A binder for this site on a DUF982 domain-containing protein from Phyllobacteriaceae had to meet several kinds of chemistry at once. Histidines and charged groups, which need polar partners when shielded from water, lay alongside aromatic and aliphatic side chains. The problem was to cover the nonpolar surface without stranding the polar groups.

Target sequence: MPLKPRQPATAPERIVAVAVRFKGLTVTLPAPARHGDVLHPLHDFTGCVLGGEDQGFLTSTGRFVDRKHAVDIARAAGQIETPRWPPDLYSEDLW

Starting nanobody sequence: QVQLVESGGGLVQPGRSLRLSCAASGYVLGFFPVAWYRQAPGKQRELVASIPVDGRTNYADSVKGRFTISRDNGKNTVYLQMNSLKPEDTAVYYCNVIDTYYWGQGTQVTVSS

Predicted starting complex, target first:
């Protein structure tokens, strides 16, 4: 049987933090941090520019989702009705 | 260090055109929606235009048909083409990168006969 995340099994998955993927790592900062708070220092330190598929969010179940998939999760959890910038979720939509 | 620099403002007569530029260093504009705001003395800052990463640009009703927002990711720059300028367009114009708290210092546009 797969391990359950720490959240209750009946609680809907929701967006809890900004996250980016970088060289096999998930780099995250908790709300109310925005993507700029992660992307700027990462670029300053490494010189790397991450594509859109590597920008996303951490969910309540501990997984990374990109901005597009994050819309569906946030909508289903009642965190947004309509993203300001479809088809993507931006942290400004949430906090 | 992130810098956003607006330029292209000035004093122009009504009916004329200006093109504003928002150039970034230390930041890649192409990953985020960008917005132009304006603030006239004694008034609240208002959204003028926005350009998402993908999809449809948006405009305030007061500027629709006269202003066009565009971006050139190769130059890491966002533009605001302002045609048929009116005295009520007089303001300091600011660019802002969505998903950040970063703002430029602004560029003054004055439309006066």

Residues are numbered sequentially along each chain, without an antibody scheme. All structures and outcomes were computed, and none was measured.

In the starting model, the nanobody's CDR1 lay against the target's Leu39, His40, Val49, Trp85 and Tyr90, CDR2 met Trp85, and CDR3 reached Arg34, His35, Arg67 and the stretch from Tyr90 to Glu92. Each mutant carried one or more swaps in the nanobody and was compared with the reference, the best design up to that point.

## V53I

The V53I mutant ranked about level with the reference, which remained the starting design. Val53 in CDR2 had grazed the target's Tyr90, and isoleucine instead brushed Gly52 and Gln55. The extra carbon thus traded one marginal contact for others.

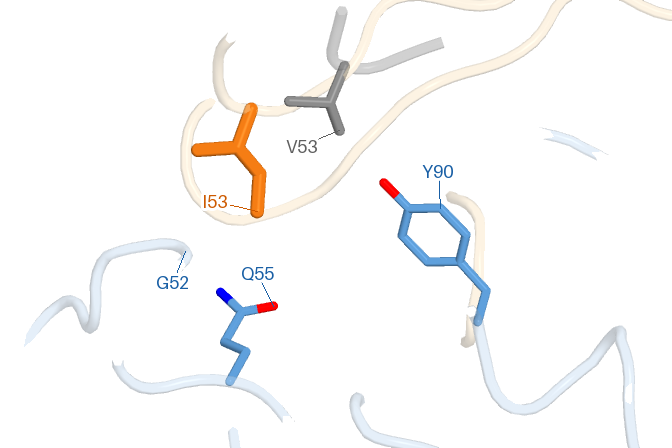
V53I near the target's Gly52, Gln55 and Tyr90, with the old side chain gray, the new one orange and target residues blue. Only one of the repeated predictions is pictured each time, with dashes for its possible hydrogen bonds; the text follows the consensus of the predictions, so the two can differ.

## G26D

G26D left predicted binding essentially unchanged and was not kept. Gly26 in CDR1 had only skimmed the target's His40 and His43, and aspartate skimmed His40 and Asp44. The carboxylate formed no salt bridge, and this peripheral position appeared indifferent to the charge.

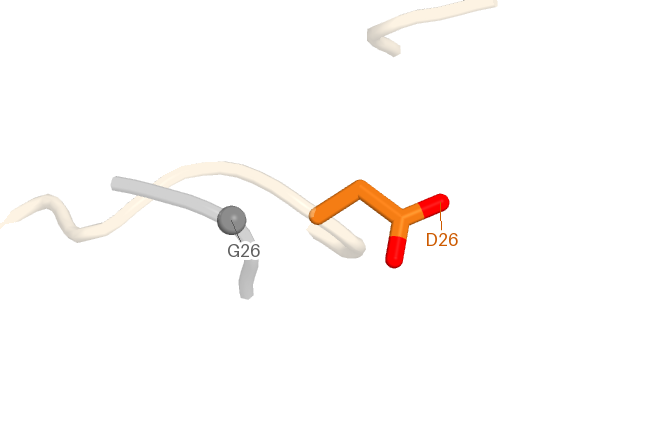
The G26D swap, with no target residue close enough to be drawn.

## Y102Q

With Y102Q, the ranking held steady and so did the reference. Tyr102 in CDR3 had rested against the target's His40; glutamine did the same and added a hydrogen bond to it. Elsewhere, binder Phe31 lost its packing against target Val49, and binder Ser50 against Trp85, which may have offset the new bond.

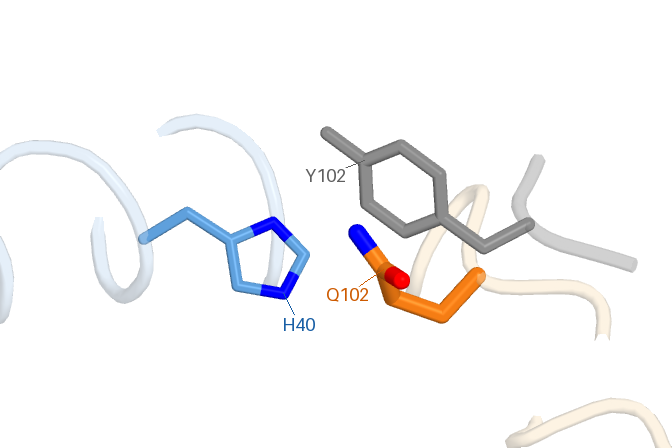
Y102Q beside the target's His40.

## F32Y/D99S

The F32Y/D99S mutant ranked lower and was discarded. Phe32 in CDR1 had leaned on the target's Leu39. Asp99 in CDR3 had formed a salt bridge with target Arg67, hydrogen bonds with His35 and Ser91, and main-chain bonds involving Gly36 and Glu92. Serine is too short and lacks the charge to reproduce that network, a plausible cause of the decline. However, the mutant could not be placed reliably on the target, and the two swaps could not be separated.

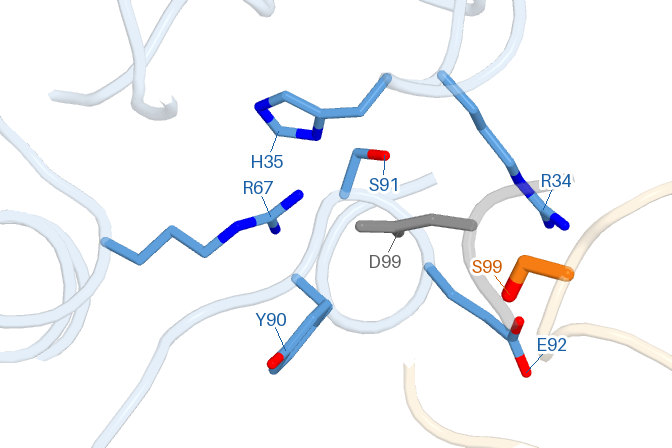
D99S laid onto the earlier design's pose, among target Arg34, His35, Arg67, Tyr90, Ser91 and Glu92.

## N58L

Predicted binding was about the same after N58L, so the reference stood. Asn58 in CDR2 had made no persistent contact with the target. The modelled arrangement of the mutant was uncertain, leaving open whether leucine reached the target at all.

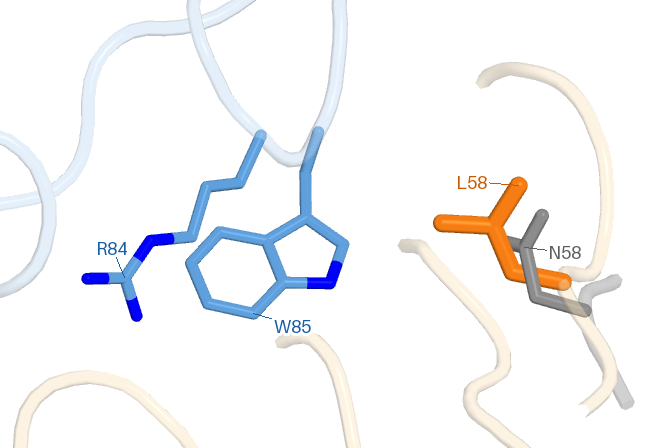
N58L with the target's Arg84 and Trp85.

## P33M

P33M ranked far higher and became the new reference. Pro33 in CDR1 had packed against the target's Trp85 and Tyr90, and methionine kept the same partners. Its long, flexible side chain and polarizable sulfur suit aromatic rings, so it may have filled the space more closely; removing proline could also have relaxed the loop. Binder Asp99 gained a main-chain bond with target His35 while losing some contact with Ser91 and Glu92, and binder Ser50 eased away from Trp85.

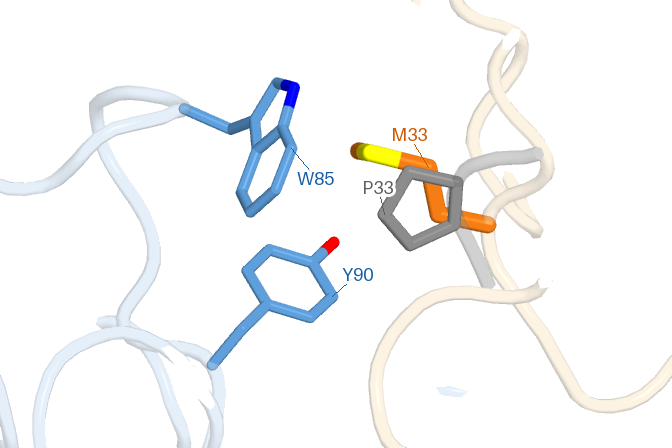
P33M against the target's Trp85 and Tyr90.

## S50T

Adding S50T to the Met33 reference made no appreciable difference to the ranking, and serine was retained. Both side chains at this CDR2 position only grazed the target's Trp85, so the added methyl group found little to cover. Main-chain hydrogen bonds from binder Asp99 and Thr100 to target His35 and Arg34, respectively, disappeared without evident cost.

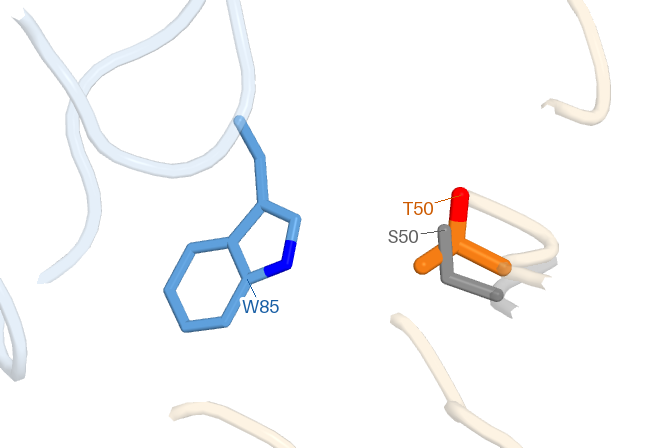
S50T next to the target's Trp85.

## S50M/Y101K

For S50M/Y101K, predicted binding was weaker, and neither swap was kept. Methionine packed against the target's Trp85, which Ser50 had hardly reached. In CDR3, however, Tyr101 had lain against target Arg34 and hydrogen-bonded to the backbone of Pro32, whereas lysine held no lasting contact. The neighbouring Asp99 and Thr100 also lost contacts. A loosened CDR3 may have outweighed the new packing, although crowding by Met50 could not be excluded.

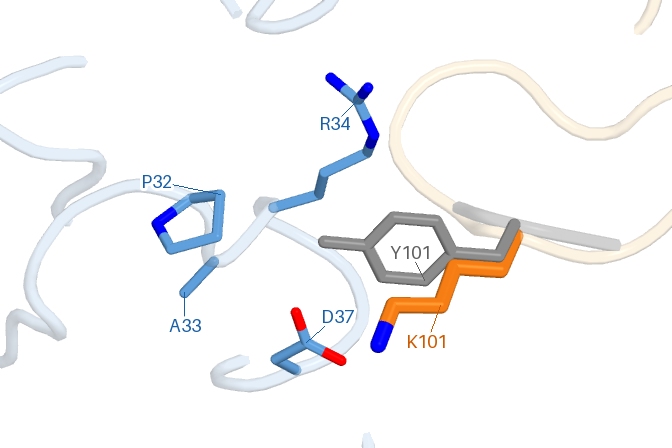
Y101K near the target's Pro32, Ala33, Arg34 and Asp37.

## D99P

The D99P mutant ranked far lower and was dropped. Proline has neither a carboxylate to pair with the target's Arg67 nor a backbone NH to donate, and it restricts the loop's shape. It therefore probably disrupted both the side-chain and main-chain bonding of Asp99, though no dependable model of the complex emerged.

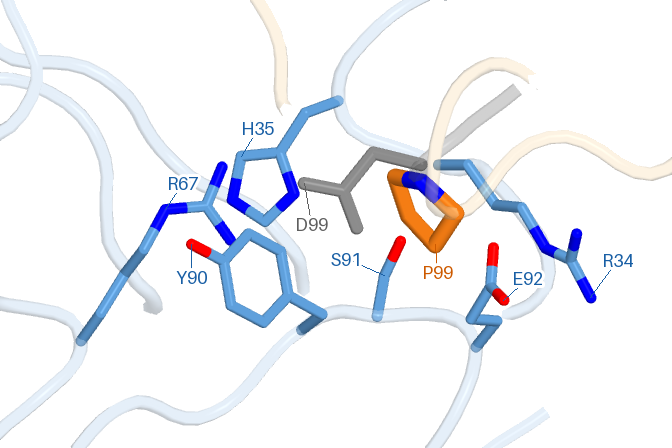
D99P laid onto the earlier design's pose, among target Arg34, His35, Arg67, Tyr90, Ser91 and Glu92.

## D99V

Predicted binding was also much weaker with D99V, and the reference was unchanged. Valine keeps the backbone NH and is close to aspartate in size, but offers no polar side chain to the target's His35, Ser91 or Arg67. Its placement was again uncertain. Taken with the proline mutant, this pointed to the missing carboxylate as the shared defect.

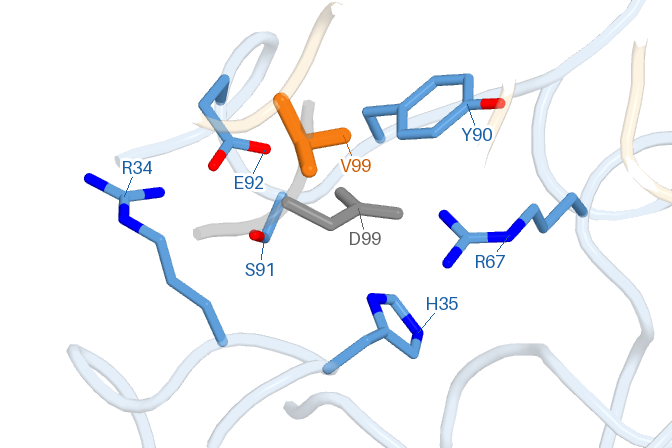
D99V among the target's Arg34, His35, Arg67, Tyr90, Ser91 and Glu92.

## Y27F

Y27F made predicted binding much stronger and joined Met33 in the reference. Tyr27 in CDR1 had packed against the target's His40, which phenylalanine only brushed. Binder Phe32 lost its packing against target Leu39, binder Ile98 lost its packing against Glu92, and the Asp99 carboxylate came near the like charge of Glu92. The contacts thus did not explain the gain. Tyrosine's hydroxyl may have been poorly accommodated, but that remained conjecture.

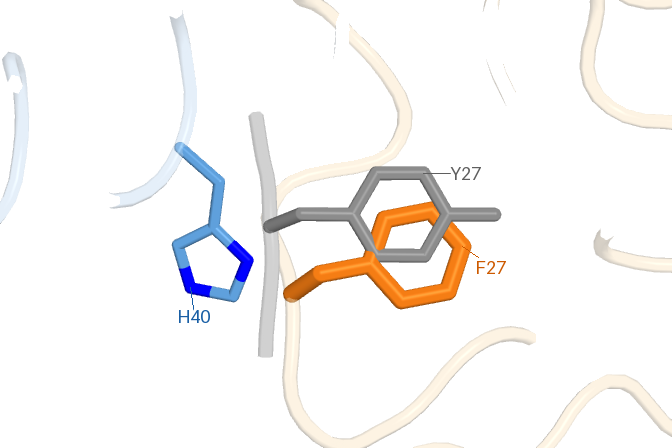
Y27F beside the target's His40.

## F32M

The F32M mutant ranked alongside the new reference and did not replace it. Phe32 now rested on the target's Gly36, while methionine made only glancing contact with Gly36 and Leu39. Packing returned between binder Phe27 and target His40, and between binder Ile98 and target Glu92, perhaps compensating. An aromatic ring did not seem essential at position 32.

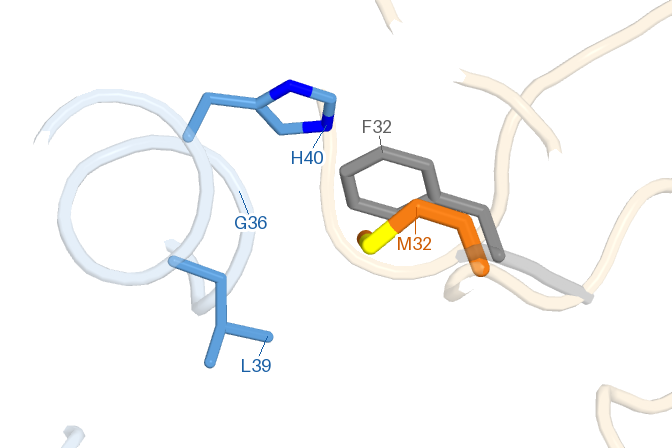
F32M near the target's Gly36, Leu39 and His40.

## F31T/D99L

F31T/D99L ranked far lower and was set aside. Phe31 in CDR1 had covered the target's His43 and Val49, and Asp99 had still bonded to His35 and Arg67. The mutant gave no trustworthy binding geometry. Leucine resembles aspartate in outline but is nonpolar, so the result agreed with the earlier swaps at position 99, although this pair alone could not clear F31T.

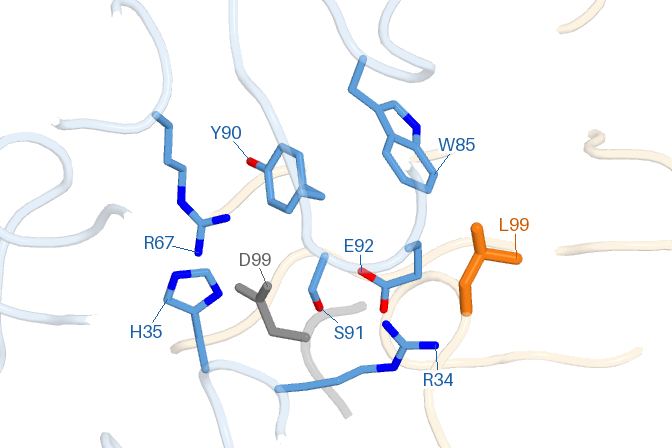
D99L laid onto the earlier design's pose, among target Arg34, His35, Arg67, Trp85, Tyr90, Ser91 and Glu92.

## M33F

M33F weakened predicted binding, so methionine stayed. Phenylalanine packed against the same target residues, Trp85 and Tyr90, and binder Phe27 even gained packing against His40. Since proline, methionine and phenylalanine all reached those rings, the difference probably lay in fit, with a flexible chain adapting better than either rigid alternative.

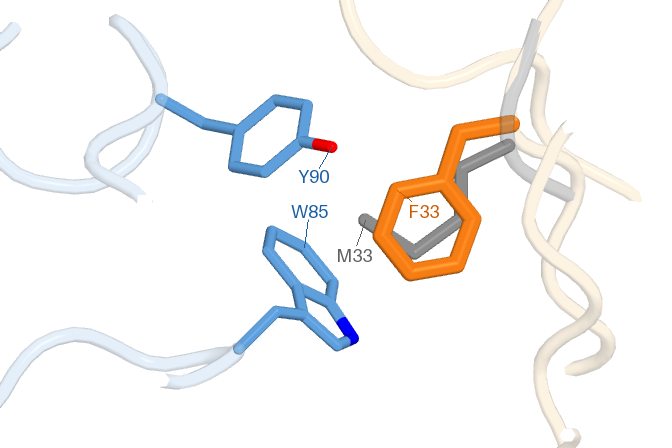
M33F against the target's Trp85 and Tyr90.

## V28I

The ranking was effectively unmoved by V28I, which was not carried forward. Val28 in CDR1 had no stable partner on the target, and isoleucine just reached His43. So faint a contact presumably buried too little surface to matter.

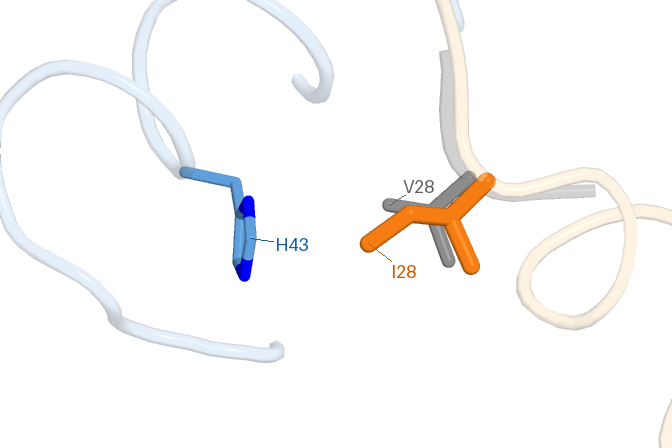
V28I near the target's His43.

## F31T/Y101R

F31T/Y101R roughly matched the reference in predicted binding, and neither swap was adopted. Threonine gave up Phe31's packing against the target's His43 and Val49, but met Leu39 and hydrogen-bonded to Gln55 and the Leu50 backbone. Arginine preserved Tyr101's bond to the target's Pro32 backbone and its packing against Arg34, despite the like charges; flat guanidinium groups can stack, as lysine's amine cannot. Binder residues 26 to 28 also gained contacts with His40 and His43. That F31T was tolerated here suggested D99L had caused most of the earlier pair's decline.

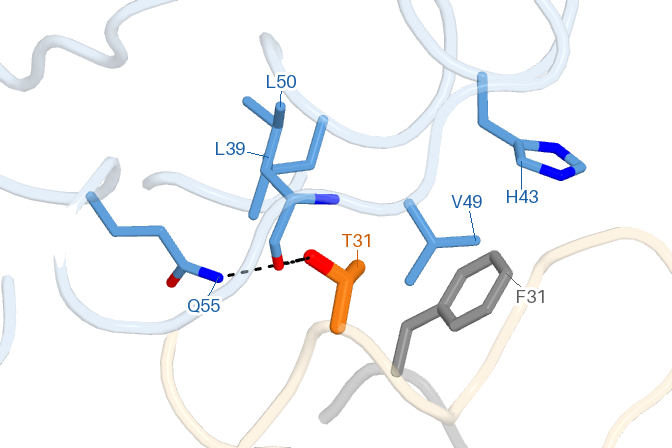
F31T with the target's Leu39, His43, Val49, Leu50 and Gln55.

## P52A/N58M

The P52A/N58M mutant ranked higher, and both CDR2 swaps entered the reference. Neither proline nor alanine at position 52 held a contact with the target. Asn58 had by now come to graze the target's Trp85, and methionine packed against it, while binder Tyr102 gained a hydrogen bond to target His40. Better coverage of the indole was a plausible explanation, but the leucine tried earlier at position 58 had brought no gain, and Ala52 might have helped by freeing the loop. Neither swap could be credited alone.

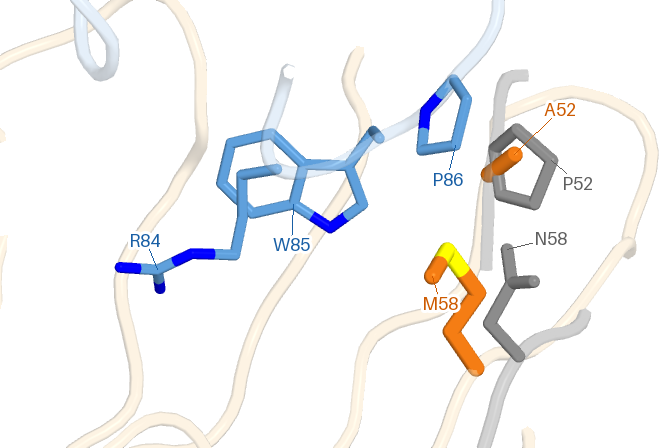
N58M and P52A with the target's Arg84, Trp85 and Pro86.

## F31W/S50P

With F31W/S50P, predicted binding was far weaker, and the reference was retained. Tryptophan kept Phe31's contacts with the target's His43 and Val49 and added Leu39. Proline still packed against target Trp85 but lost the hydrogen bond that Ser50 made to it in this reference. Binder Leu47 and Met58 also lost their packing against target Arg84 and Trp85, respectively. Proline may have distorted the strand supporting this patch, though the bulk of tryptophan could also have shifted the binder.

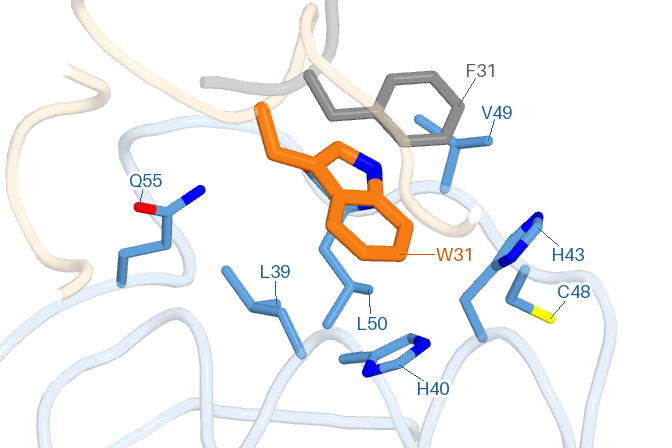
F31W with the target's Leu39, His40, His43, Cys48, Val49, Leu50 and Gln55.

## The final design and the demands of the site

The best design carried Y27F/P33M/P52A/N58M. It ranked far higher than the starting nanobody, and its interface was predicted with confidence.

Final nanobody sequence: QVQLVESGGGLVQPGRSLRLSCAASGFVLGFFMVAWYRQAPGKQRELVASIAVDGRTMYADSVKGRFTISRDNGKNTVYLQMNSLKPEDTAVYYCNVIDTYYWGQGTQVTVSS

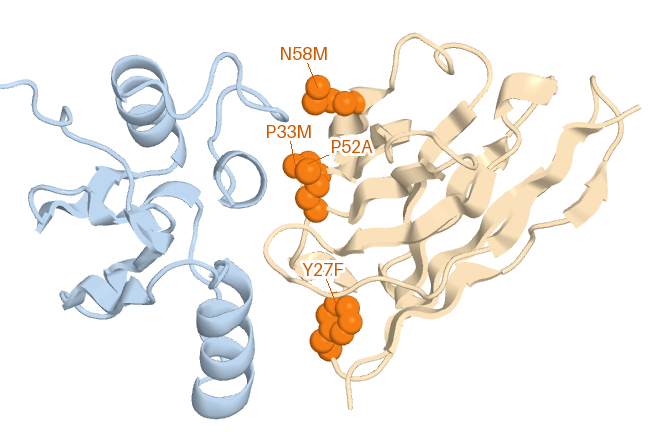
The whole final complex, with the target pale blue, the binder pale orange and the side chains that differ from the start as orange spheres.

The predictions favored a polar anchor flanked by well-fitted nonpolar contacts. The anchor was binder Asp99, with its carboxylate facing the target's Arg67 and His35 and its backbone bonding to Gly36 and Glu92. Every mutant that replaced it ranked lower. Around the target's Trp85 and Tyr90, the models preferred flexible hydrophobic side chains: methionine at binder position 33 above all, supported by Ile98, framework Leu47 and Met58, the last in company with Ala52. Ser50 added a hydrogen bond to Trp85.

Near the target's His40, phenylalanine was strongly favored over tyrosine at binder position 27, while position 102 accepted tyrosine or glutamine. Position 101 appeared to need a flat group able to lie on target Arg34 and bond to the Pro32 backbone. Positions 31 and 32 tolerated some variation, and the swaps tried at the peripheral positions 26, 28 and 53 gained nothing.

The predictions argued against removing the carboxylate at position 99, placing proline or phenylalanine at position 33, and introducing the pairs S50M/Y101K or F31W/S50P. Added bulk or an extra contact did not in itself make predicted binding stronger; the best design preserved the polar anchor and fitted adaptable side chains to the target's aromatic rings.